**Scientist:** The surface this nanobody covers is a mostly helical patch on an antirestriction protein from Xylella fastidiosa, with hydrophobic side chains set among polar and charged ones.

The target sequence is: MNTPKNPITVSEVPEGDLGFMLTQLREDLIIRSESVICIWMRRLCKHYSGALWHYYRLSNGGFYMAPDLDELLEIQVDGNGFNGKMSADAAGIVATLFGLNHLVTEVAERDAVEVLIKRHELLYEFAIGHPEATAIFDAID

The starting nanobody is: QLQLVESGGGLVQAGGSMRLSCAASRNIRRYLVGWHRQAPGKQRELVAKIYFKFAYYADSVKGRFTISRDNTKNTVYLQMNSLKVEDTAVYYCAAFDPSNREYYWGQGTQVTVSS

How are its variants compared?

**Colleague:** Structures and outcomes alike are computed, with a model rating each variant's predicted interface; nothing is measured. Each variant mutates the best design so far and is judged against it. Numbering is sequential along each chain and follows no antibody scheme.

**Scientist:** What does p.Lys49Ile do in CDR2?

**Colleague:** It ranks far lower. The binder's Lys49 hydrogen-bonds to the target backbone at Val104 and Val107 and rests against Thr105. Isoleucine's side chain cannot form those bonds, which may be why the variant has no reliable placement.

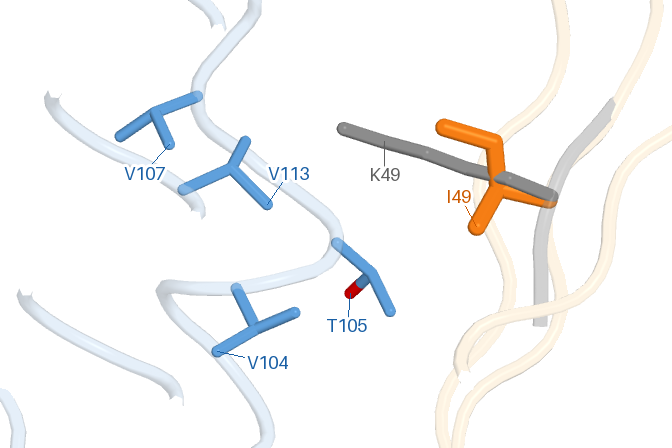
Mutation p.Lys49Ile is overlaid on the earlier pose, with the old side chain gray, the new one orange, and target Val104, Thr105 and Val107 blue. Throughout, dashed lines are the polar contacts of just the one model drawn; some don't hold up in repeat predictions, and the text doesn't count them.

**Scientist:** And p.Arg30Gly with p.Phe54Tyr?

**Colleague:** The pair is predicted to impair binding severely. Arg30, in CDR1, forms a salt bridge with target Glu121 and lies against Tyr124, while CDR2's Phe54 nestles among target Trp40, Phe98, Asn101, His102 and Thr105. No dependable pose emerges, and neither mutation can be blamed alone.

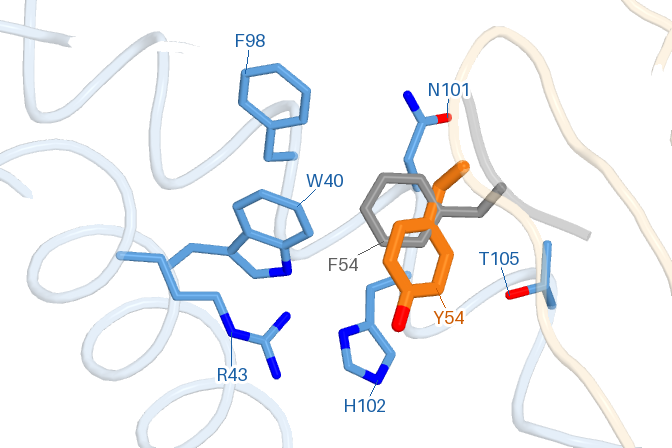
Mutation p.Phe54Tyr is shown with target Trp40, Phe98, Asn101, His102 and Thr105.

**Scientist:** What about p.Arg30Asn by itself?

**Colleague:** It ranks about the same and is not kept. Asparagine only grazes target Glu121, giving up the salt bridge and the Tyr124 contact, and binder Lys53 leaves target Phe98. That salt bridge therefore seems dispensable.

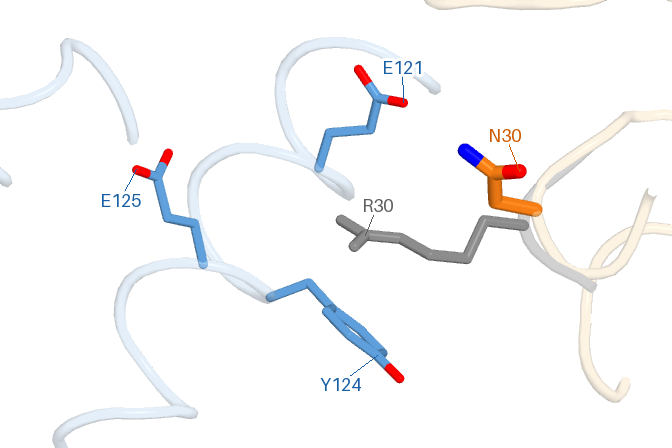
Mutation p.Arg30Asn appears beside target Glu121, Tyr124 and Glu125.

**Scientist:** How does p.Tyr56His with p.Pro98Lys fare?

**Colleague:** It ranks much lower. Beforehand, CDR2's Tyr56 touches target Thr105, and CDR3's Pro98 sits against target Ile117 and Glu121. A long, charged lysine may fit poorly beside that isoleucine, but the variant's position is too uncertain to tell.

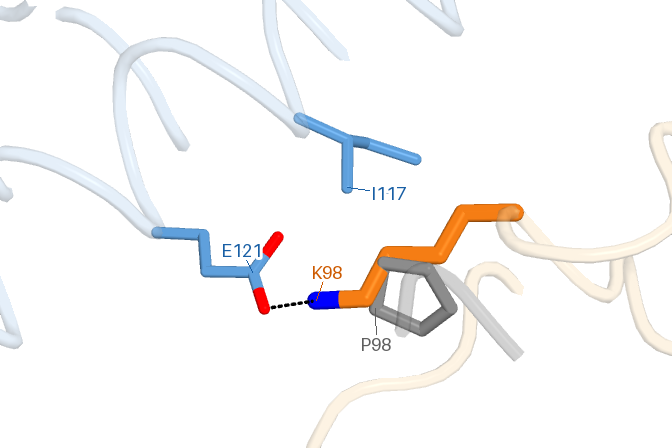
Mutation p.Pro98Lys is drawn with target Ile117 and Glu121.

**Scientist:** And p.Phe54Tyr with p.Tyr103Lys?

**Colleague:** Predicted binding falls sharply, with no trustworthy pose. One mutation adds a hydroxyl to a ring already surrounded by target residues. The other removes a CDR3 tyrosine that leans on target Arg110 and hydrogen-bonds to Glu114. Either could be responsible.

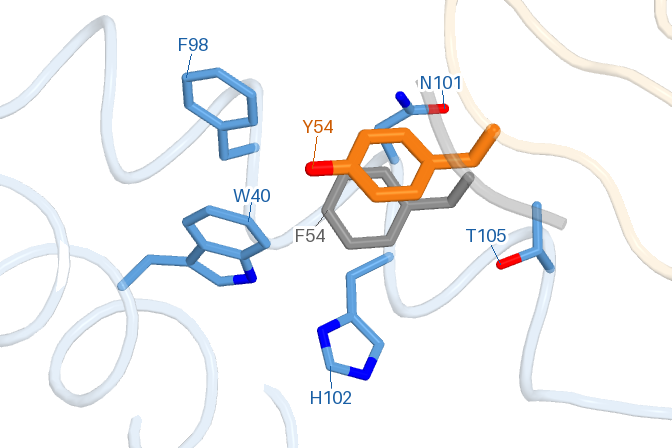
Target Trp40, Phe98, Asn101, His102 and Thr105 accompany p.Phe54Tyr.

**Scientist:** What happens with p.Arg30Phe?

**Colleague:** It ranks higher and becomes the best design so far. The ring packs against target Glu121 and Tyr124, suggesting that this spot rewards packing more than charge pairing. Elsewhere, binder Arg29, Leu32 and Phe96 gain contacts with target Tyr124, Val113 and Arg110, respectively. Leu32 and Phe96 also leave target Ile117, and binder Lys49 loses its bond to target Val104, so the effect may not be purely local.

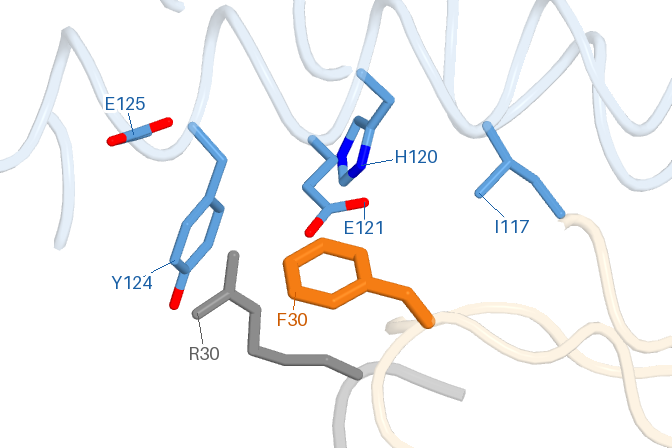
Mutation p.Arg30Phe is shown with target residues including Glu121 and Tyr124.

**Scientist:** What about p.Phe52Tyr with p.Tyr56Phe?

**Colleague:** That variant ranks far lower and adopts a different pose. In CDR2, Tyr52 retains phenylalanine's contacts with target His120 and Tyr124, adding packing against Ile140 and a hydrogen bond to its backbone. Binder position 56 moves from target Thr105 to Ile117. An extra hydrogen bond need not mean a better interface.

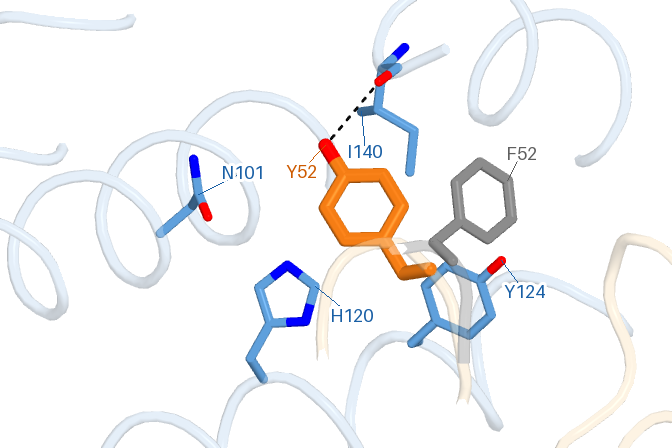
Mutation p.Phe52Tyr appears with target His120, Tyr124 and Ile140, the old binder overlaid on the new pose.

**Scientist:** And p.Phe52Val alone?

**Colleague:** It is predicted to impair binding. Valine still touches target His120 but no longer reaches Tyr124, so a larger side chain is probably needed to span both rings.

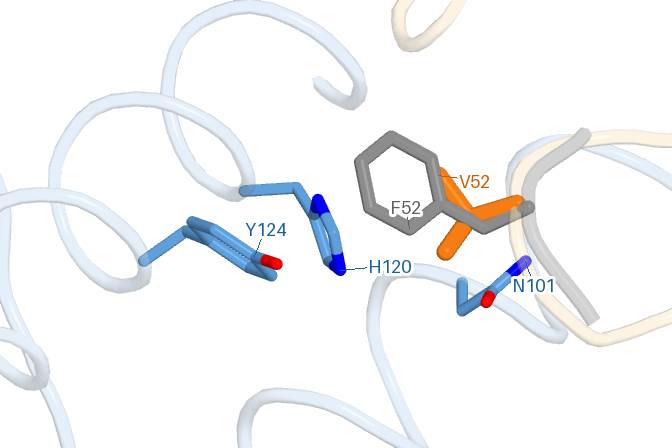
Mutation p.Phe52Val is drawn beside target Asn101, His120 and Tyr124.

**Scientist:** What does p.Lys53Gly do?

**Colleague:** The ranking drops steeply, and the binder cannot be placed reliably. In the best design so far, Lys53 simply rests against target Asp141, which hardly explains so large a loss. Glycine might loosen the CDR2 loop.

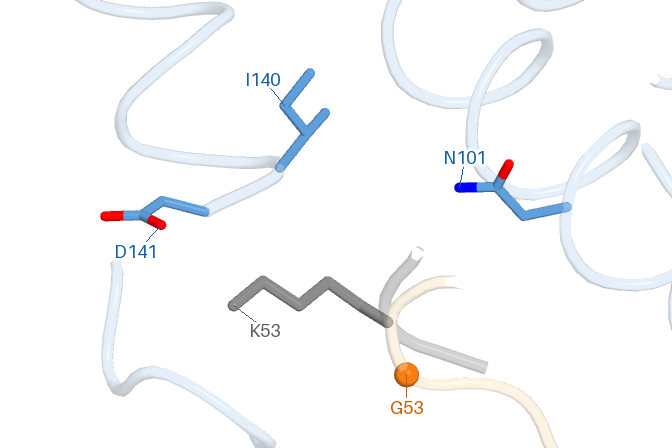
Target Asn101, Ile140 and Asp141 are shown with p.Lys53Gly.

**Scientist:** How about p.Tyr51Ser with p.Phe54Asn?

**Colleague:** Modelled binding is far weaker, with no credible pose. CDR2's Tyr51 fits against target Asn101, Val104, Ile117 and His120, hydrogen-bonding to His120 and, through backbone, to Asn101. Serine probably cannot fill that space, although the binder's Phe54 ring disappears too, so the effects cannot be separated.

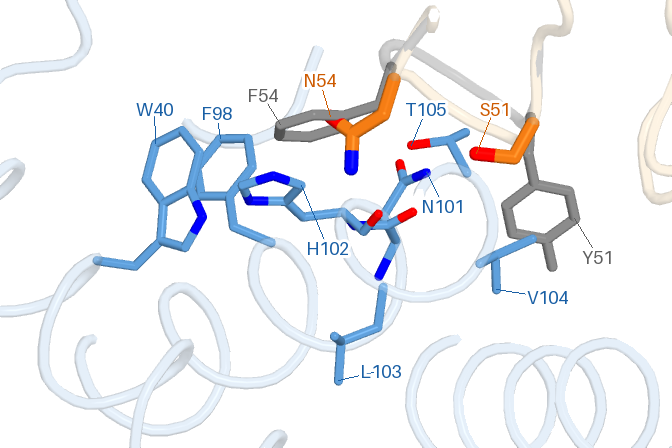
Mutations p.Tyr51Ser and p.Phe54Asn are overlaid on the earlier pose with target Trp40, Phe98, Asn101 and Val104.

**Scientist:** And p.Phe52Leu with p.Pro98Asn?

**Colleague:** Together they rank much lower. Binder position 52 trades target His120 and Tyr124 for Asn101, while position 98 keeps target Ile117 but loses Glu114, which proline touches at this stage. Binder Arg29 also loses its packing and hydrogen bond with target Tyr124, and binder Phe30 leaves target Glu121. Uncovering the Tyr124 region plausibly contributes.

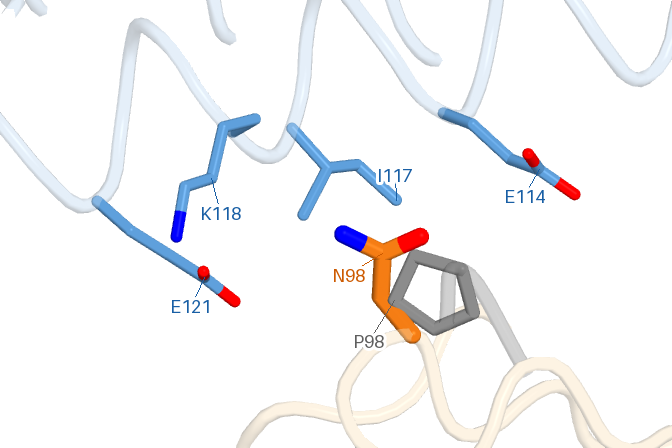
Mutation p.Pro98Asn appears with target Glu114, Ile117, Lys118 and Glu121.

**Scientist:** What comes of p.Phe54Tyr with p.Phe96His?

**Colleague:** A large loss in predicted binding, and a changed pose. Binder Tyr54 leaves the target's Trp40 and Phe98 for Ile117 and His120, hydrogen-bonding to Asn101. In CDR3, Phe96 covers target Arg110, Val113 and Glu114, whereas histidine merely brushes Ile128. Tyrosine at 54 looks suspect, but has always come with another mutation.

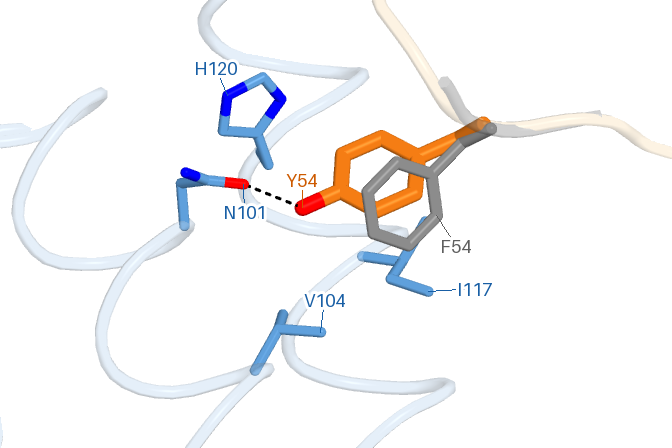
Mutation p.Phe54Tyr is shown with target Asn101, Ile117 and His120, the old binder overlaid on the new pose.

**Scientist:** And p.Phe54Ser with p.Tyr56Lys?

**Colleague:** This pair is predicted to improve binding, and both mutations are carried forward. Binder Ser54 gives up target Trp40, Phe98 and His102, but hydrogen-bonds to Asn101 and touches both it and Thr105. Binder Lys56 retains tyrosine's contact with Thr105, while binder Arg29 stops packing against target Tyr124. The ring at 54 is apparently unnecessary here, though neither mutation earns the credit alone.

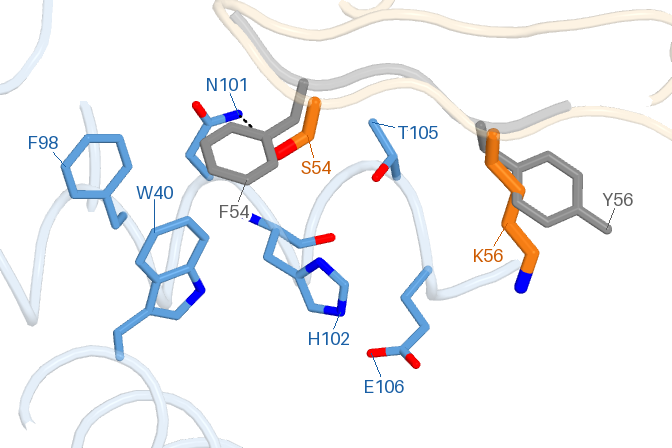
Mutations p.Phe54Ser and p.Tyr56Lys are drawn with target Trp40, Phe98, Asn101, Thr105 and Glu106.

**Scientist:** What does p.Arg101Glu do in CDR3?

**Colleague:** It ranks lower. The binder's Arg101 touches target Asp111 and forms a salt bridge with Glu114. Glutamate preserves a backbone hydrogen bond with target Arg110, but loses Asp111 and puts a negative charge next to Glu114. Repulsion replacing attraction is the likely cause.

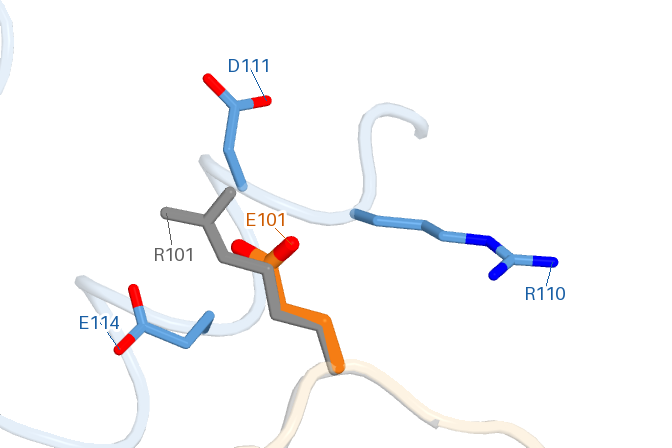
Target Arg110, Asp111 and Glu114 accompany p.Arg101Glu.

**Scientist:** How does p.Tyr51Leu fare?

**Colleague:** It is predicted to impair binding greatly, leaving the pose uncertain. Leucine is hydrophobic, but lacks the flat ring that lies against target Val104 and Ile117 and the hydroxyl for bonding to His120. This single mutation suggests that the tyrosine itself matters.

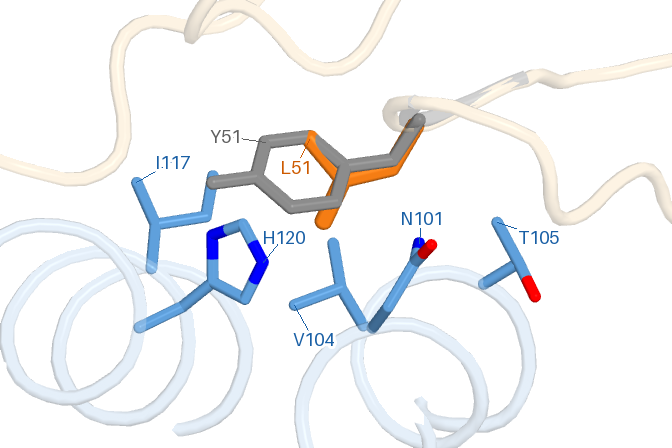
Mutation p.Tyr51Leu is overlaid on the earlier pose with target Asn101, Val104, Ile117 and His120.

**Scientist:** What about p.Pro98Ala?

**Colleague:** It ranks higher, giving a new best design so far. Alanine touches target Glu114 and Ile117 just as proline does, so the contacts do not explain the gain. Perhaps CDR3 settles more easily without proline's backbone constraint, provided the side chain stays small.

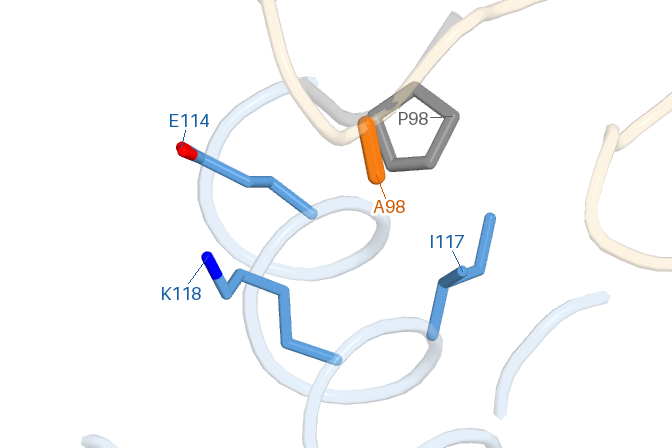
Mutation p.Pro98Ala appears beside target Glu114, Ile117 and Lys118.

**Scientist:** And p.Lys49Asp?

**Colleague:** It ranks far lower. The binder's Lys49 now donates hydrogen bonds to the target backbone at Thr105 and Val107, which aspartate's side chain cannot do. Aspartate instead forms a salt bridge with target Arg43, the pose shifts, and binder Leu32 loses target Val104. As with isoleucine, the missing donor is a likely cause.

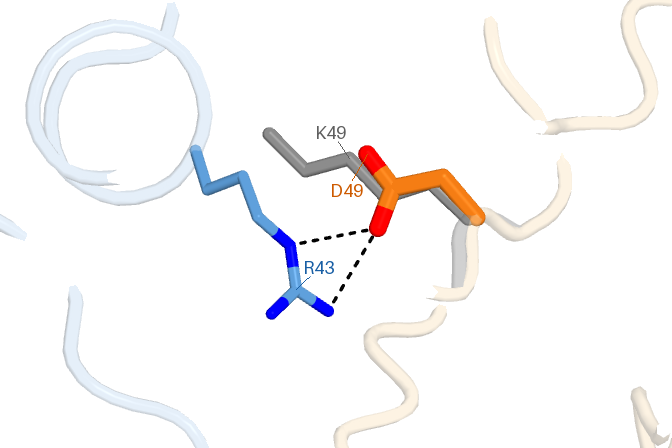
Mutation p.Lys49Asp is shown with target Arg43, the old binder overlaid on the new pose.

**Scientist:** Which design is best overall?

**Colleague:** The one carrying p.Arg30Phe, p.Phe54Ser, p.Tyr56Lys and p.Pro98Ala. It ranks far higher than the start, and its interface is predicted with confidence.

Its sequence is: QLQLVESGGGLVQAGGSMRLSCAASRNIRFYLVGWHRQAPGKQRELVAKIYFKSAKYADSVKGRFTISRDNTKNTVYLQMNSLKVEDTAVYYCAAFDASNREYYWGQGTQVTVSS

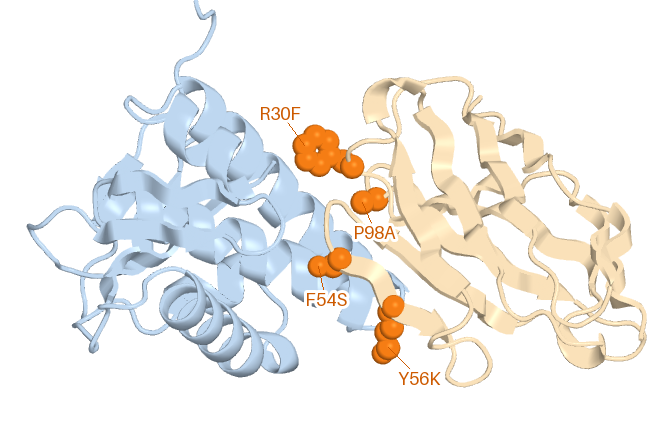
The final complex shows the target in pale blue and the binder in pale orange, with side chains that differ from the start as orange spheres.

**Scientist:** So what does this target want from a binder?

**Colleague:** The predictions favor a CDR2 built around Lys49, donating hydrogen bonds to the target backbone, Tyr51, packing and bonding at target His120, and Phe52, spanning target His120 and Tyr124. They also favor keeping binder Lys53 and pairing a small, polar Ser54, at target Asn101, with Lys56, which bonds to the backbone of target Glu106 in the final model.

In CDR1, they favor an aromatic Phe30 against target Glu121 and Tyr124, with Leu32 covering target Val104 and Val113. CDR3 surrounds target Glu114 with Phe96's ring, a small Ala98 and a positive Arg101.

They disfavor removing the donor at binder position 49, losing the rings at 51 or 52, glycine at 53 and negative charge at 101. Tyrosine at 54 and larger polar residues at 98 also warrant caution, though that evidence comes only from paired mutations.